A minibinder against subtilisin inhibitor 1

How does a small helical protein hold on to a surface that is partly oily and partly polar? Our site on subtilisin inhibitor 1, from the grass family Poaceae, sets a helix with exposed aromatic rings beside a strand whose backbone can form hydrogen bonds. Covering the rings is generally favorable, but any polar group taken out of water needs a new partner.

Here is the target: MVMIDDDLKTSWPEVVGMDLFWAAAKIHSDRPDVLVEVHKVGDNSDPGYDPKRVRMFVDKDGIVAQTPVIG

And here is our starting binder, 76 residues long: SIRTAVAVAVEALRKAIDSDAKVESAAEFHINVFSQVFSVEEAREIIEEMREKALREGIPRDKVERFYQLLKEAFQ

Every gain, loss or tie I describe, like every structure, is computed rather than measured. We compare each mutant with the current lead, the best design up to that point.

In our computational screen, Val37 to Lys is predicted to weaken binding greatly. The valine, on the binder's second helix, rests against the target's Phe21 and Val38. With lysine, no reliable bound arrangement emerges, probably because a charge is costly to bury between such nonpolar neighbors.

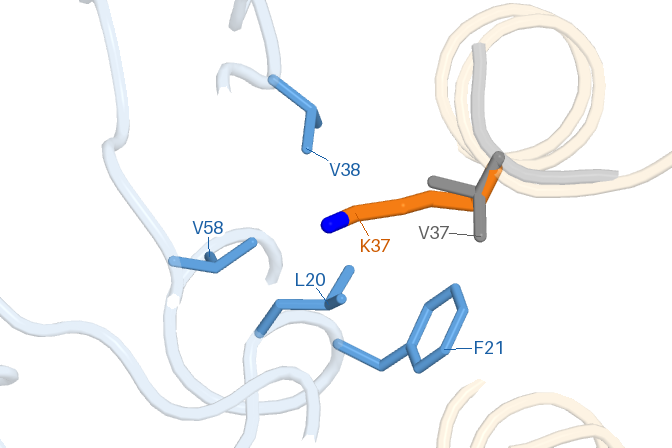
Val37 to Lys, overlaid on the earlier pose, with the old side chain gray, the new one orange, and target residues Leu20, Phe21, Val38 and Val58 blue. Throughout, dashed lines are the polar contacts of just the one model drawn; a bond that most other predictions lack is treated as absent in the text.

For Val33 to Leu, predicted binding improves relative to the current lead. On the second helix, valine touches only the target's Phe21, while the longer leucine also reaches Ala24, which suggests it fills spare room. Elsewhere, binder Asn32 gains contact with target Leu35, and binder Phe29 loses target Ala25. We carry Leu33 forward.

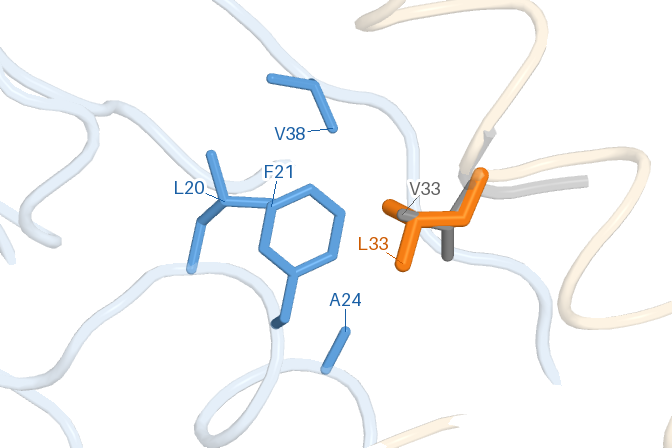
Val33 to Leu, with target residues Leu20, Phe21, Ala24 and Val38.

Against the target, the Ala5 to Ile mutant is expected to perform far worse than the current lead. Either side chain on this first-helix site meets the target's Phe21, but with isoleucine the binder's Thr4 loses that ring. The added bulk may hold the helix away.

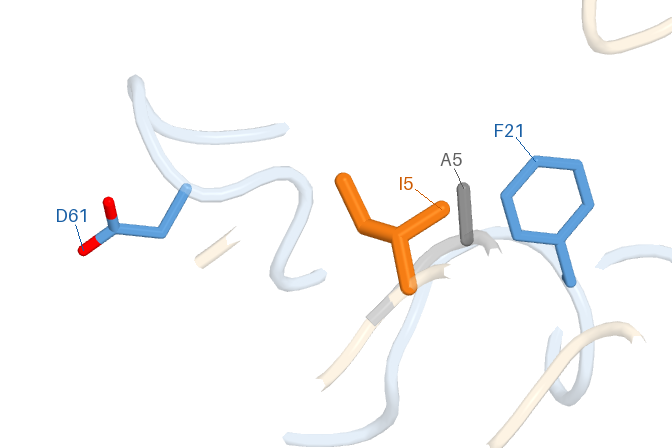
Ala5 to Ile, with the old binder overlaid on the new pose, near target residues Phe21 and Asp61.

The Ala5 to Trp mutant is modelled as a severely compromised binder. Tryptophan keeps alanine's contact with the target's Phe21 and adds Leu20. Touching more of the target need not mean fitting it better, and I infer that space here is tight.

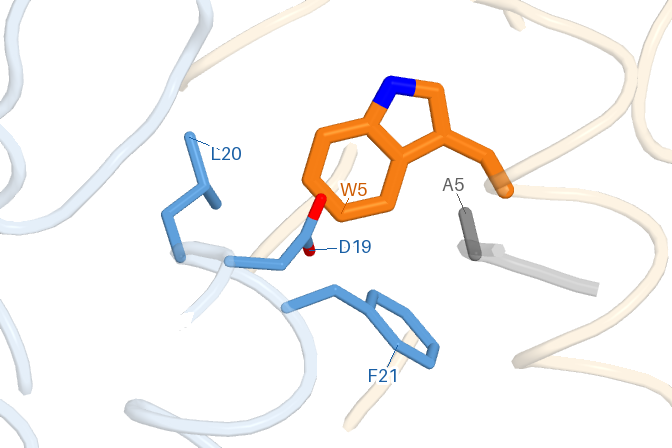
Ala5 to Trp, with target residues Asp19, Leu20 and Phe21.

After Ser1 to Asp, the binder shows a predicted loss in affinity. Serine, at the very start of the chain, only grazes the target's Phe21. Aspartate grazes both that ring and the target's Asp19, so repulsion between like charges may contribute, though such faint contacts are thin evidence.

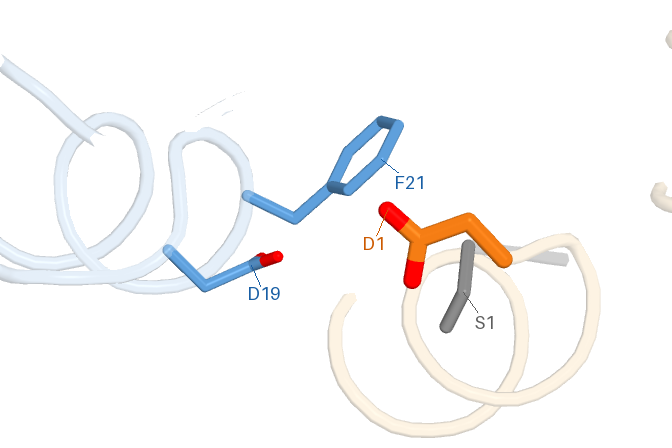
Ser1 to Asp, with target residues Asp19 and Phe21.

Applied to this binder, Ala5 to Leu is predicted to be detrimental. Leucine still meets the target's Phe21, but binder Thr4 again loses it. The penalty is milder than with isoleucine or tryptophan, yet all three point toward a position suited to a small side chain.

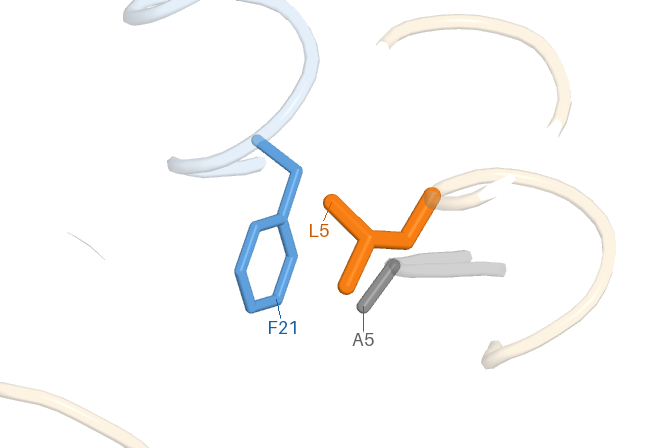
Ala5 to Leu, beside target residue Phe21.

In our screen, Ile17 to Ala is predicted to strengthen binding. This first-helix position has no lasting contact with the target before or after, so the interface does not explain the gain. Alanine generally favors helices, which is one possible reason. Ala17 joins Leu33 in the current lead.

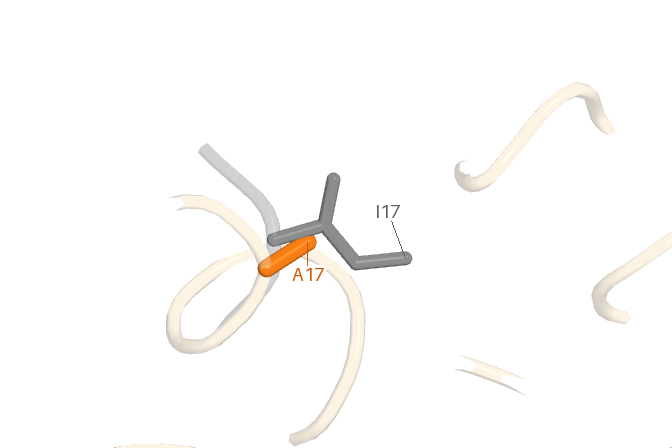
Ile17 to Ala, with no target residue near enough to draw.

With Phe29 to His, computed binding improves on the current lead. Phenylalanine, on the second helix, lies against the target's Ala24, His28, Leu35 and Val36, and histidine keeps only Ala24 and His28. Meanwhile binder Glu28 picks up target Leu35, and binder Leu33 reaches target Leu20. A smaller, more polar ring may let its neighbors settle closer. We keep His29 as well.

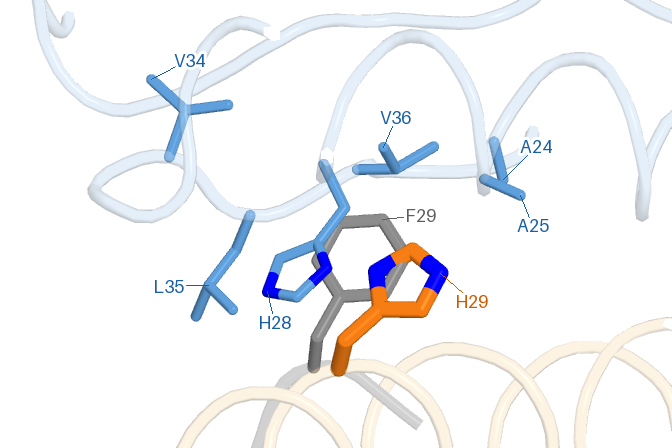
Phe29 to His, with target residues including Ala24, His28, Leu35 and Val36.

The Asn32 to Trp mutant is expected to perform on par with the current lead. From the second helix, both residues touch the target's Leu35 and hydrogen bond to the backbone of its Val36. Binder Val37 regains contact with target Val38, to no evident benefit, so asparagine stays.

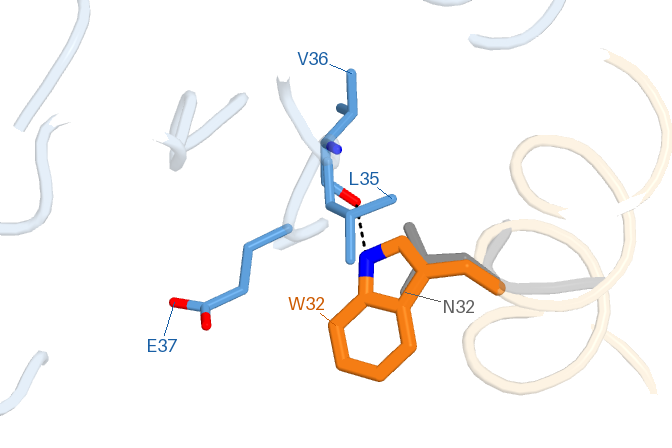
Asn32 to Trp, with target residues Leu35, Val36 and Glu37.

The Glu49 to Lys mutant is modelled as equivalent to the current lead. Neither residue, on the binder's third helix, steadily engages the target, which probably explains why even reversing the charge matters so little. We retain glutamate.

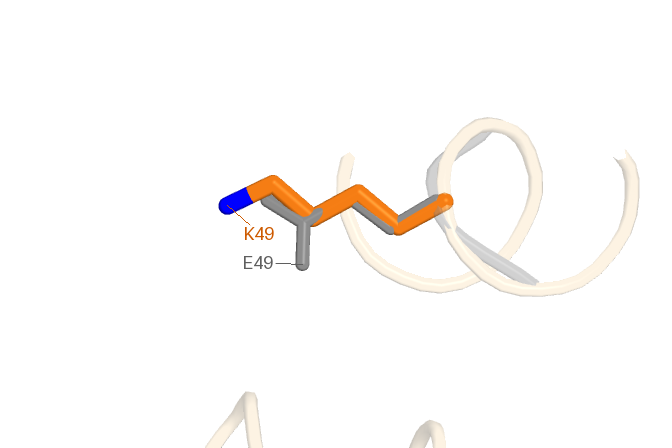
Glu49 to Lys, with no target residue within drawing range.

After Ser1 to Leu, the binder shows a large predicted loss in affinity. Where serine merely brushes the target's Phe21, leucine sits firmly against it. That looks attractive, so the contacts do not account for the loss. We can say only that both a charged and an oily replacement fare worse than serine.

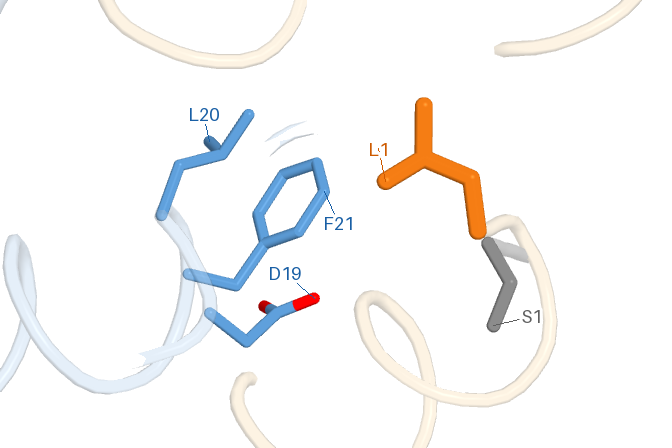
Ser1 to Leu, with target residues Asp19, Leu20 and Phe21.

The mutation Asn32 to Ser is predicted to be neutral for binding. The shorter serine gives up the hydrogen bond to the target's Val36 backbone and only skims Leu35 and Val36. Together with the tryptophan result, this suggests that the binder depends little on position 32. The current lead stands.

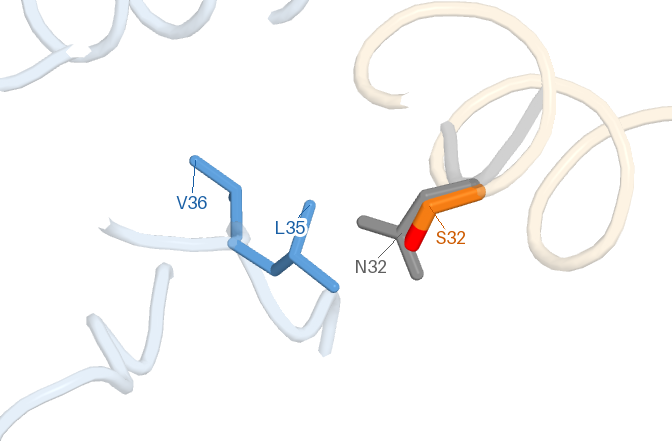
Asn32 to Ser, with target residues Leu35 and Val36.

In our screen, Glu28 to Met is predicted to leave binding unchanged. Glutamate, on the second helix, leans on the target's Leu35, whereas methionine finds no steady partner. That contact appears dispensable, and the mutation is not kept.

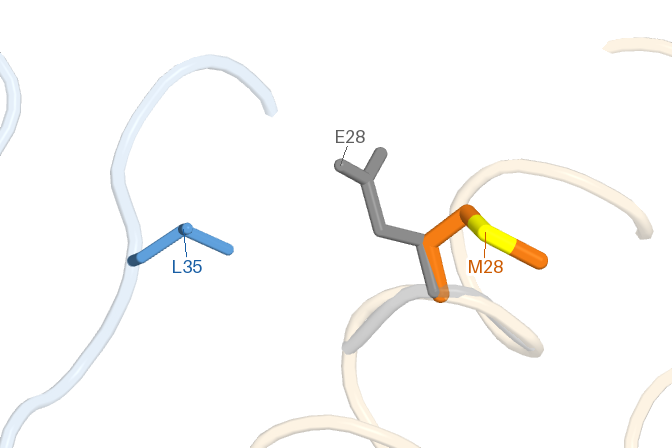
Glu28 to Met, beside target residue Leu35.

For Phe34 to Tyr, computed binding holds level with the current lead. Either ring reaches from the second helix to the target's Phe21. Binder His29 trades its contact with target Ala24 for one with Pro32, and forms hydrogen bonds to the target's His28 and Pro32 backbone. These bring no net advantage, perhaps because water serves those polar groups equally well. Phenylalanine stays.

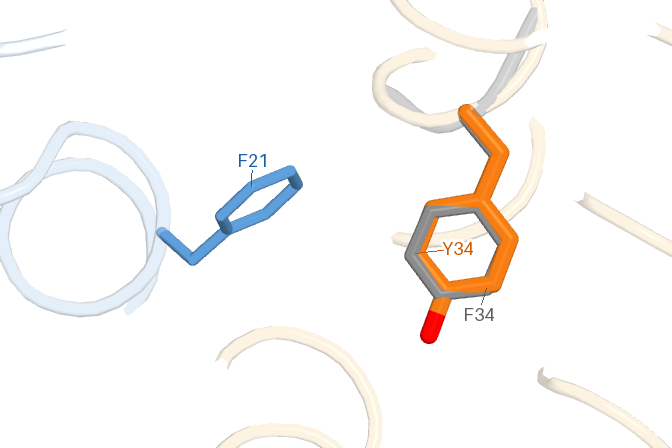
Phe34 to Tyr, beside target residue Phe21.

Against the target, the Glu11 to Phe mutant is expected to match the current lead. Both side chains extend from the first helix to lie against the target's Trp22. An aromatic partner seems to offer no more than glutamate's short carbon chain already does, and we keep glutamate.

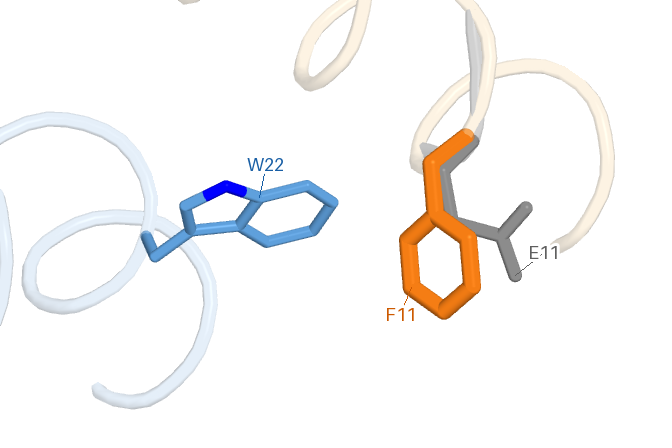
Glu11 to Phe, beside target residue Trp22.

The Val8 to Trp mutant is modelled as a much poorer binder. Valine, on the first helix, nestles against the target's Phe21 and Trp22. Tryptophan touches both too, but binder Leu33 loses target Ala24, as though the large ring were wedging the proteins apart.

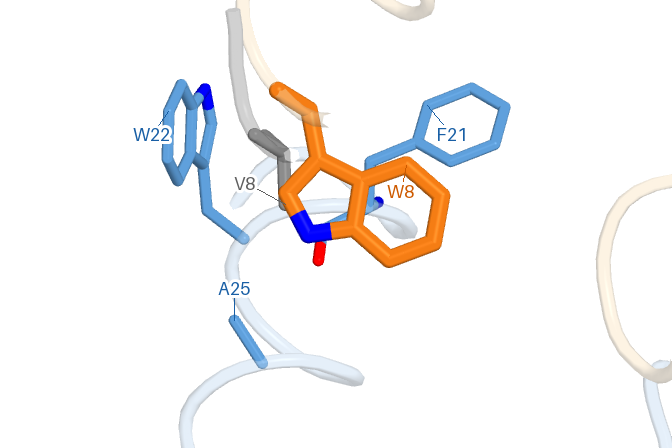
Val8 to Trp, with target residues Phe21, Trp22 and Ala25.

After Val8 to Ile, predicted affinity falls steeply relative to the current lead. Contacts with the target's Phe21 and Trp22 persist, but binder Leu33 loses target Leu20. Isoleucine is only one carbon larger than valine, so the fit against these rings appears to have very little slack.

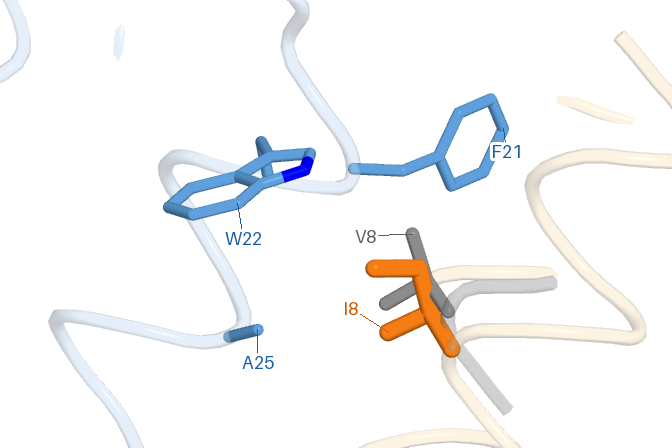
Val8 to Ile, with target residues Phe21, Trp22 and Ala25.

Applied to this binder, Lys15 to Ala is predicted to be neutral. Neither residue at this first-helix position makes lasting contact with the target, so the charge presumably contributes little. Lysine stays.

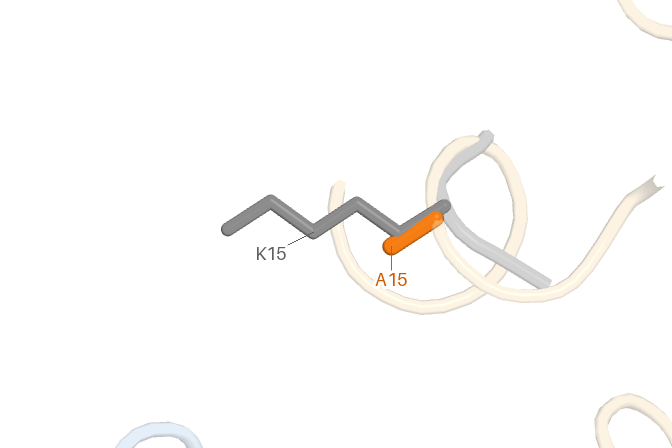
Lys15 to Ala, with no target residue close enough to show.

The best design of the series therefore combines Val33 to Leu, Ile17 to Ala and Phe29 to His. It is predicted to bind far better than the start, and its interface is modelled with confidence.

Its sequence is: SIRTAVAVAVEALRKAADSDAKVESAAEHHINLFSQVFSVEEAREIIEEMREKALREGIPRDKVERFYQLLKEAFQ

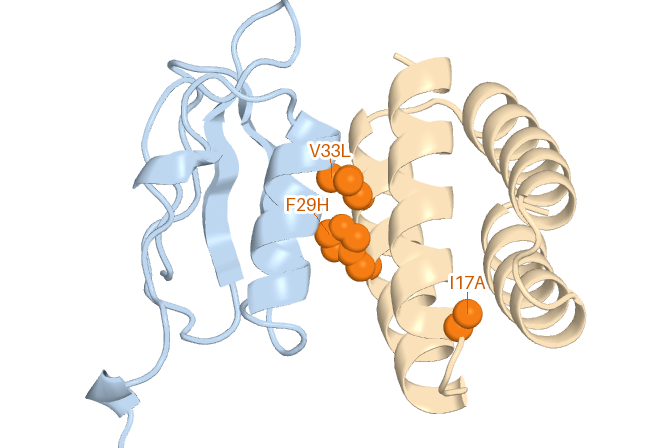
The whole final complex, with the target pale blue, the binder pale orange, and side chains that differ from the start as orange spheres.

So what does this target want? The predictions favor a close, largely nonpolar enclosure for its Phe21, built from binder Thr4, Ala5, Val8, Leu33, Phe34, Val37 and Phe38. Within it they prefer a tiny alanine at 5, valine at 8 and 37, and the longer leucine at 33, while either phenylalanine or tyrosine serves at 34. Next to the target's His28, they favor histidine over phenylalanine at binder position 29. Binder Ser25 hydrogen bonds to that target histidine, and binder Gln36 to the backbone of target Val36 and Val38, although no mutant tests either.

The predictions tolerate the replacements tried at binder positions 11, 15, 28, 32 and 49, and prefer alanine to isoleucine at 17, away from the interface. They argue against extra bulk at 5 or 8, lysine at 37, and aspartate or leucine in place of Ser1. On this surface, they favor side chains sized to the available space over those that simply touch more of the target.